# Reading the interface of a minibinder for ribonuclease VapC9

The target is ribonuclease VapC9 from Archaeoglobus fulgidus: MEADRGRNNKVRCAVVDTNVLMYVYLNKADVVGQLREFGFSRFLITASVKRELEKLEMSLRGKEKVAARFALKLLEHFEVVETESEGDPSLIEAAEKYGCILITNDKELKRKAKQRGIPVGYLKEDKRVFVELLD

The starting design is a 74-residue minibinder: QSPPTRAMEAYFRGNASRFSRDPAAFAREYKRLFRRVRRQGISLSELAELLFEVVEIAGVNSRIIFRLFFELLQ

A model of the two together, with the target as the first chain:
Amino acid sequence: MEADRGRNNKVRCAVVDTNVLMYVYLNKADVVGQLREFGFSRFLITASVKRELEKLEMSLRGKEKVAARFALKLLEHFEVVETESEGDPSLIEAAEKYGCILITNDKELKRKAKQRGIPVGYLKEDKRVFVELLD
Amino acid sequence: QSPPTRAMEAYFRGNASRFSRDPAAFAREYKRLFRRVRRQGISLSELAELLFEVVEIAGVNSRIIFRLFFELLQ
């Protein structure tokens, strides 16, 4: 417990599911800004999930394509980490490895993260960040 | 790409070195022209695509995209 509070004493980090980042454009959700208000200043994505979004963007059309492009542009400011697993398991792997909160709206992914003691958050009403494990 | 958006792109291209040196001027001019072109009925998605292009053309930090997006859509 005490060791986890490095300085200032530990930079708080978040692994953000790219499906949540789609709402930046689609619903004008300032996800990163709200996470900063909760005290998270370091943002991570796995190389696996970033690659999946790159492929998905190529096949998307209309506003979803623009949303994917916004999400990819935002990811230029994220730390990209390598994982042994791919897809959704890689997000849990990264959150556990780096001691980050996981931000996702996927109910099964949230359940799996909670089972491993990983704090979780989500976008309420596809716009407002809510952190479930504050208490 | 619509004629108003093409005109806006040409403006940023012609002033790229000025905006590279002065990101605040880039932001002010993008906001001003965004509002004008929006009133002409140009879609948000077309203007969002333009923002990606003119940020690259002017060489300003891409973080400005999000500041402008949220500011203009409030």

The site on the target has two main parts. One comprises helical V24 and Y25 and the loop residues K28, A29 and D30. The other is a helical stretch where nonpolar V66, F70 and L74 lie among K63, K65, R69, K73, E76 and H77. The binder faces this surface with helices 3 and 4.

All structures and shifts in binding described here are computed, and none has been checked by measurement. Each trial alters the best design so far, called the incumbent, and is compared with it.

## 1. Position 45

How would binding shift if the binder took on S to D at position 45?

It is predicted to strengthen greatly. On helix 3, S45 only grazes target Y25 and V66. Aspartate hydrogen-bonds to Y25, rests against target K63 and V66, and forms a salt bridge with K63. A carboxylate can both accept a hydrogen bond and pair with lysine, which probably explains the gain. The change is carried forward.

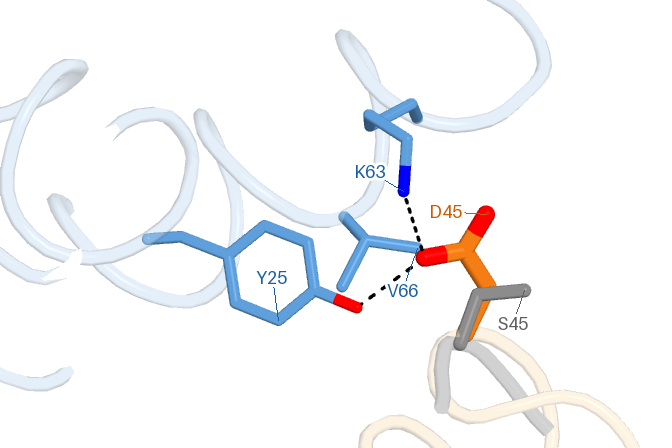
S to D at position 45, with the old side chain in gray, the new one in orange, and target Y25, K63 and V66 in blue. Each close-up shows one of several predicted models, with close polar atoms joined by dashes; some don't hold up in repeat predictions, and the text doesn't count them.

## 2. Position 70

Consider F to K at binder position 70. Does it raise, lower or preserve binding?

It lowers predicted binding. The binder's F70, on helix 4, lies against target V24, K28, A29 and D30, whereas lysine only brushes D30. Any attraction to that acid seems a poor substitute for the ring's broad contact. The incumbent stays.

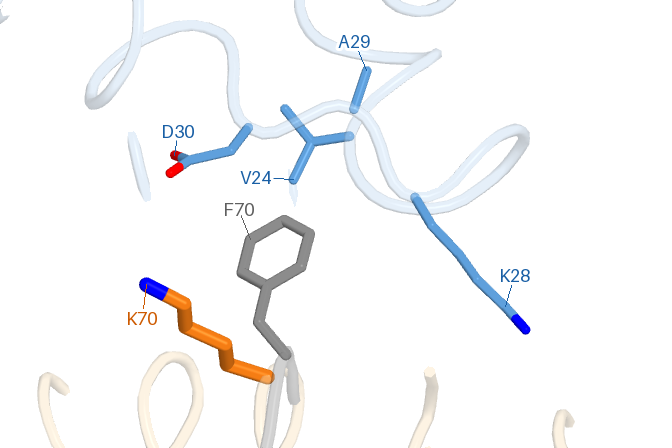
F to K at position 70, with target V24, K28, A29 and D30.

## 3. Position 62

What does S to K at position 62 mean for target engagement?

Far weaker engagement is expected. S62, on helix 4, hydrogen-bonds to target E76 and H77. The lysine variant cannot be placed reliably on the target, so its contacts are unknown. A long, charged chain may simply not fit where the small hydroxyl does. The change is dropped.

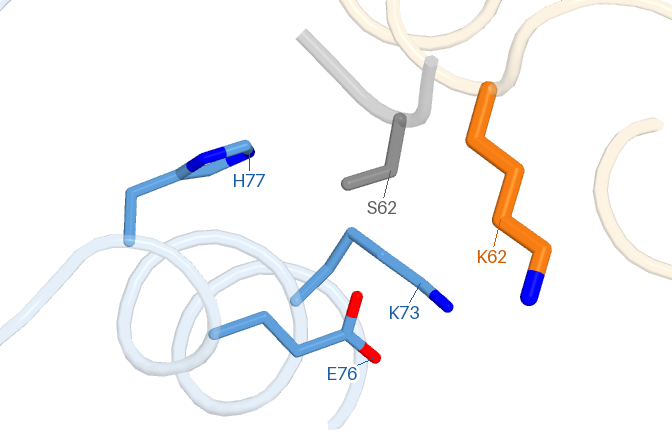
S to K at position 62, with target K73, E76 and H77.

## 4. Position 63

Is it true that R to A at binder position 63 would impair recognition of the target?

No, modelled recognition improves slightly. R63, on helix 4, rests against target H77 but also brings its positive charge near target R36. Alanine gives up most of the H77 contact, and relief of the repulsion plausibly outweighs that loss. This variant becomes the incumbent.

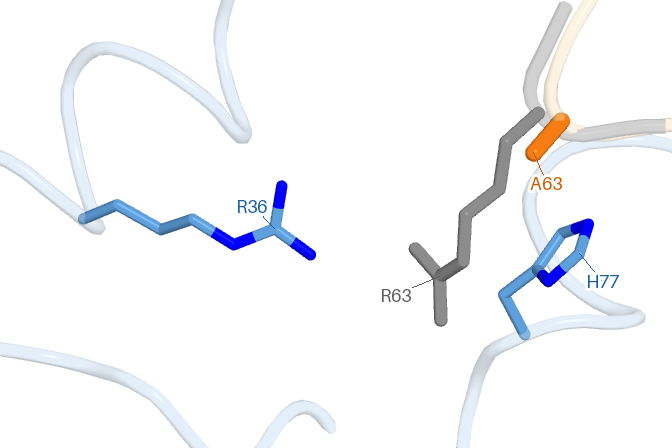
R to A at position 63, with target R36 and H77.

## 5. Position 73

Is the variant with L to S at binder position 73 worse at binding than the incumbent?

No, it is predicted to be about equivalent. Both side chains meet target K28 from helix 4, which suggests that leucine's bulk adds little. Elsewhere, the salt bridge from binder D45 to target K63 disappears, while one from binder E53 to target R69 appears. L73 is retained.

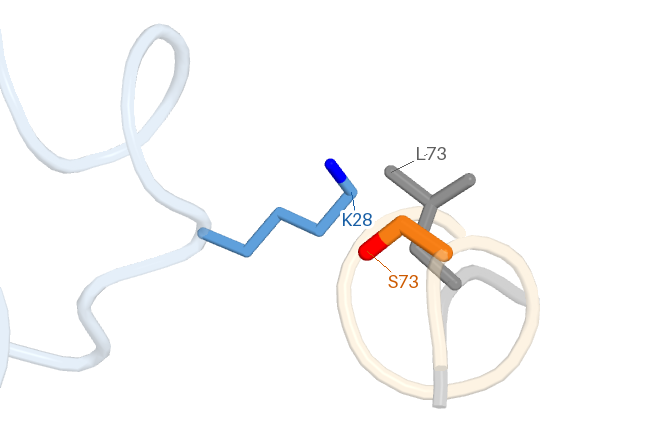
L to S at position 73, with target K28.

## 6. Position 45

Should D to S at position 45 be considered a gain-of-binding change?

No, it brings a large computed loss. Serine still hydrogen-bonds to target Y25, but a backbone hydrogen bond with that residue goes, as do the packing and salt bridge with target K63. This mirrors trial 1 and suggests that a polar group alone cannot match the negative charge. D45 stays.

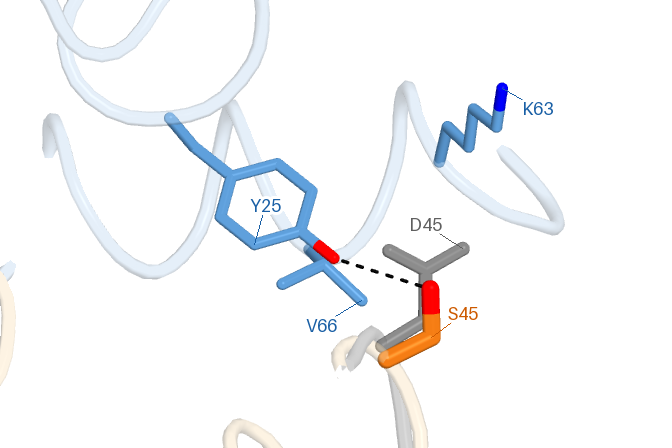
D to S at position 45, with target Y25, K63 and V66.

## 7. Positions 48 and 52

How would binding shift with both A to F at position 48 and F to I at position 52?

It is expected to strengthen greatly. Both positions are on helix 3. Where A48 touches only target Y25, F48 also reaches target F70. I52 gives up target V66 but keeps R69, F70 and K73. Nearby, binder E53 gains a salt bridge with target R69, and binder E56 settles against target K73.

Moving the ring one helical turn may fit the target's aromatic residues better, though neither change can be credited alone. Both are carried forward.

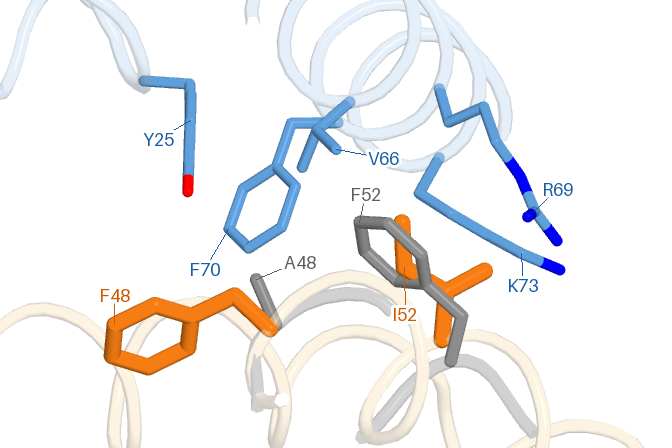
A to F at position 48 and F to I at position 52, with target Y25, V66, R69, F70 and K73.

## 8. Positions 62 and 63

Consider S to T at position 62 together with A to T at position 63. Does the pair raise, lower or preserve binding?

It probably lowers it, though the prediction is uncertain. T62 keeps the hydrogen bond to target H77 but loses the one to E76, while T63 meets H77 more fully than alanine does. The salt bridge from binder E53 to target R69 also goes. The lost polar contacts may be responsible, but the two changes cannot be separated. Neither is kept.

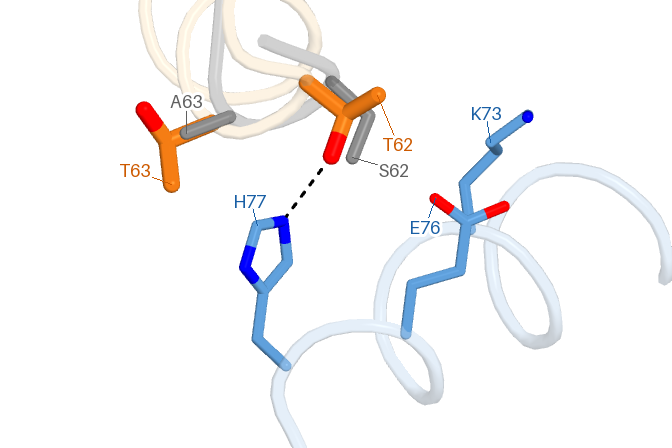
S to T at position 62 and A to T at position 63, with target K73, E76 and H77.

## 9. Position 53

What is the consequence of E to D at position 53 for target engagement?

Slightly stronger engagement is predicted. Either acid on helix 3 forms a salt bridge with target R69, so the contacts do not explain the difference. The shorter side chain may give up less freedom when it pairs. D53 joins the incumbent.

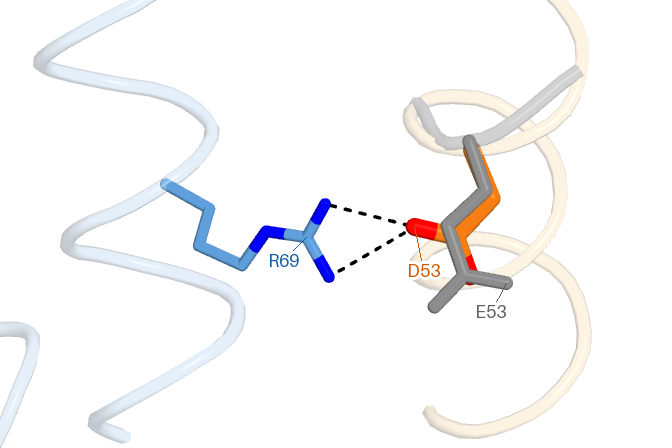
E to D at position 53, with target R69.

## 10. Position 49

Is it true that E to Q at position 49 would impair recognition?

No, computed recognition holds about steady. E49, on helix 3, lies against target V66 and forms a salt bridge with target R69. Glutamine keeps the V66 contact, rests on R69 and hydrogen-bonds to it. The charge appears dispensable, perhaps because binder D53 also pairs with that arginine. The incumbent keeps E49.

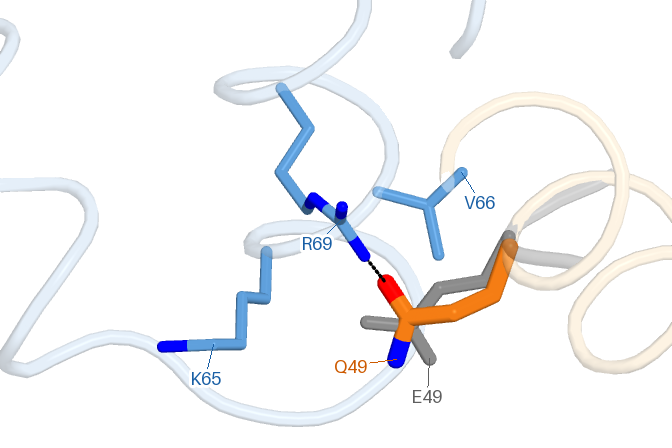
E to Q at position 49, with target K65, V66 and R69.

## 11. Position 70

Does the variant with F to Q at binder position 70 bind less well than the incumbent?

Yes, it is predicted to be worse. Phenylalanine covers the target loop at K28, A29 and D30, while glutamine only skims D30. Binder F66 also loses touch with target V24. Since glutamine is neutral, the loss in trial 2 is unlikely to reflect lysine's charge alone. The ring stays.

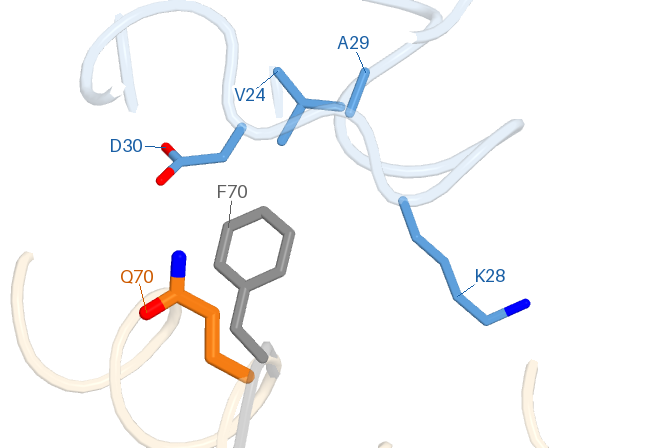
F to Q at position 70, with target V24, K28, A29 and D30.

## 12. Position 66

Should F to G at binder position 66 count as a gain-of-binding change?

No, modelled binding falls. From helix 4, F66 nestles among target V24, F70, K73 and L74. Glycine retains only a faint contact with target F70, and binder F48 and I52 lose their contact with that residue. Removing the ring probably leaves a gap in the nonpolar center of the interface, and glycine may also loosen the helix. The incumbent stands.

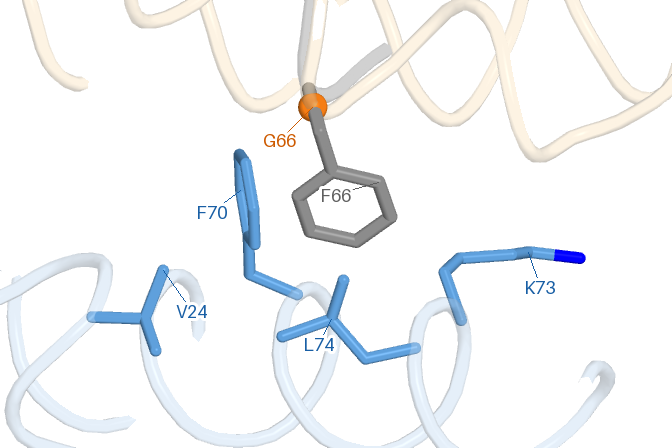
F to G at position 66, with target V24, F70, K73 and L74.

## 13. Position 70

How would binding shift if the binder took on F to S at position 70?

It is expected to weaken. The ring's contacts with target K28, A29 and D30 vanish, and serine makes no lasting contact in their place. Binder F66 again parts from target V24. Long and short polar replacements alike seem unable to cover this loop as phenylalanine does. The change is dropped.

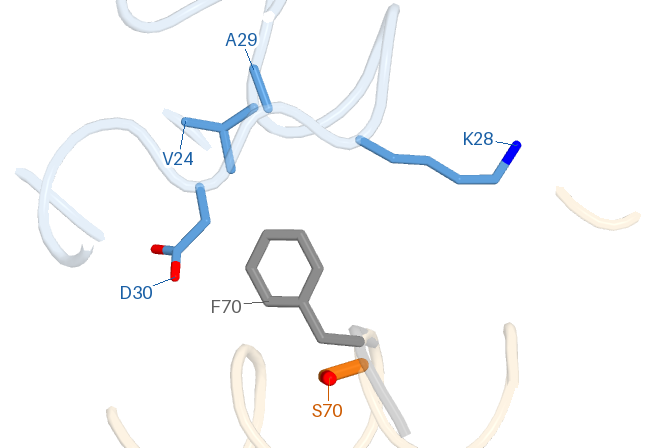
F to S at position 70, with target V24, K28, A29 and D30.

## 14. Positions 65 and 66

What happens to target engagement with I to D at binder position 65 and F to E at position 66?

Far weaker engagement is predicted. On helix 4, both original residues lie against target F70 and K73. D65 meets target H77 instead. E66 keeps target V24 and L74 and hydrogen-bonds to the backbone of target V31, V32 and G33, but it sits near the like charge of D30. Binder F48 also loses target F70.

The new hydrogen bonds apparently cannot offset the lost nonpolar packing and the repulsion, although each change's share is unknown. Neither is kept.

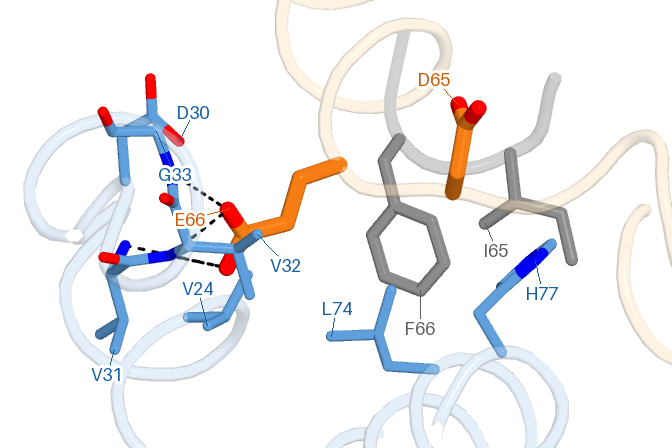
I to D at position 65 and F to E at position 66, with target V24, D30, V31, V32, G33, L74 and H77.

## 15. Position 73

Consider L to A at binder position 73. Does it raise, lower or preserve binding?

It roughly preserves predicted binding. Alanine still touches target K28 and adds a backbone hydrogen bond with it. As with serine, a smaller side chain seems sufficient here. The incumbent remains in place with L73.

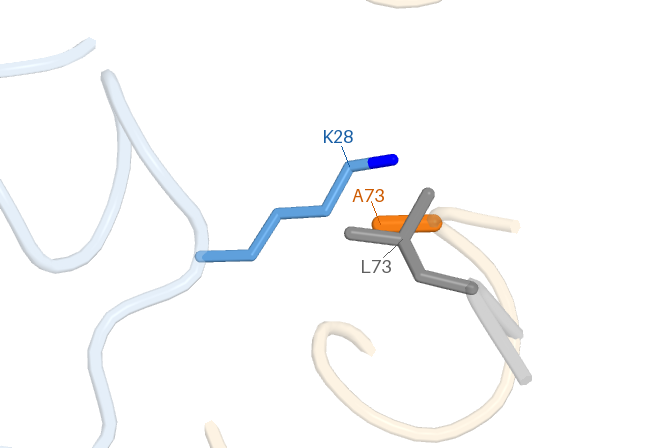
L to A at position 73, with target K28.

## What VapC9 wants from a binder

The best design is the variant from trial 9, which is predicted to bind far better than the start. It carries S to D at position 45, A to F at position 48, F to I at position 52, E to D at position 53 and R to A at position 63.

Its sequence is: QSPPTRAMEAYFRGNASRFSRDPAAFAREYKRLFRRVRRQGISLDELFELLIDVVEIAGVNSAIIFRLFFELLQ

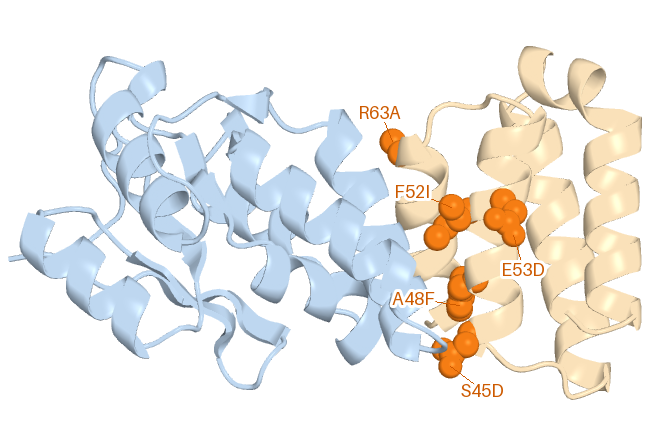
The whole final complex, with the target in pale blue, the binder in pale orange and the side chains that differ from the start as orange spheres.

The predictions favor a nonpolar center in which binder F48, I52, I65, F66 and F69 surround target F70, with the binder's own F70 covering the target loop from K28 to D30. F48 and I52 are supported as a pair, while the case for F69 rests on its contacts alone.

Around that center, they favor acids on helix 3 facing the target's basic residues: above all D45 with target K63, along with D53 near target R69 and, judging by contacts, E56 near target K73. On helix 4 they favor serine at 62, which hydrogen-bonds to target E76 and H77, and a small, neutral residue at 63. Binder position 49 tolerates glutamine, and position 73 tolerates serine or alanine.

The predictions argue against removing the acid at 45, placing lysine at 62 and, more mildly, putting a positive charge near target R36. They also disfavor glycine at 66, paired acids at 65 and 66, and polar substitutes for the ring at binder position 70.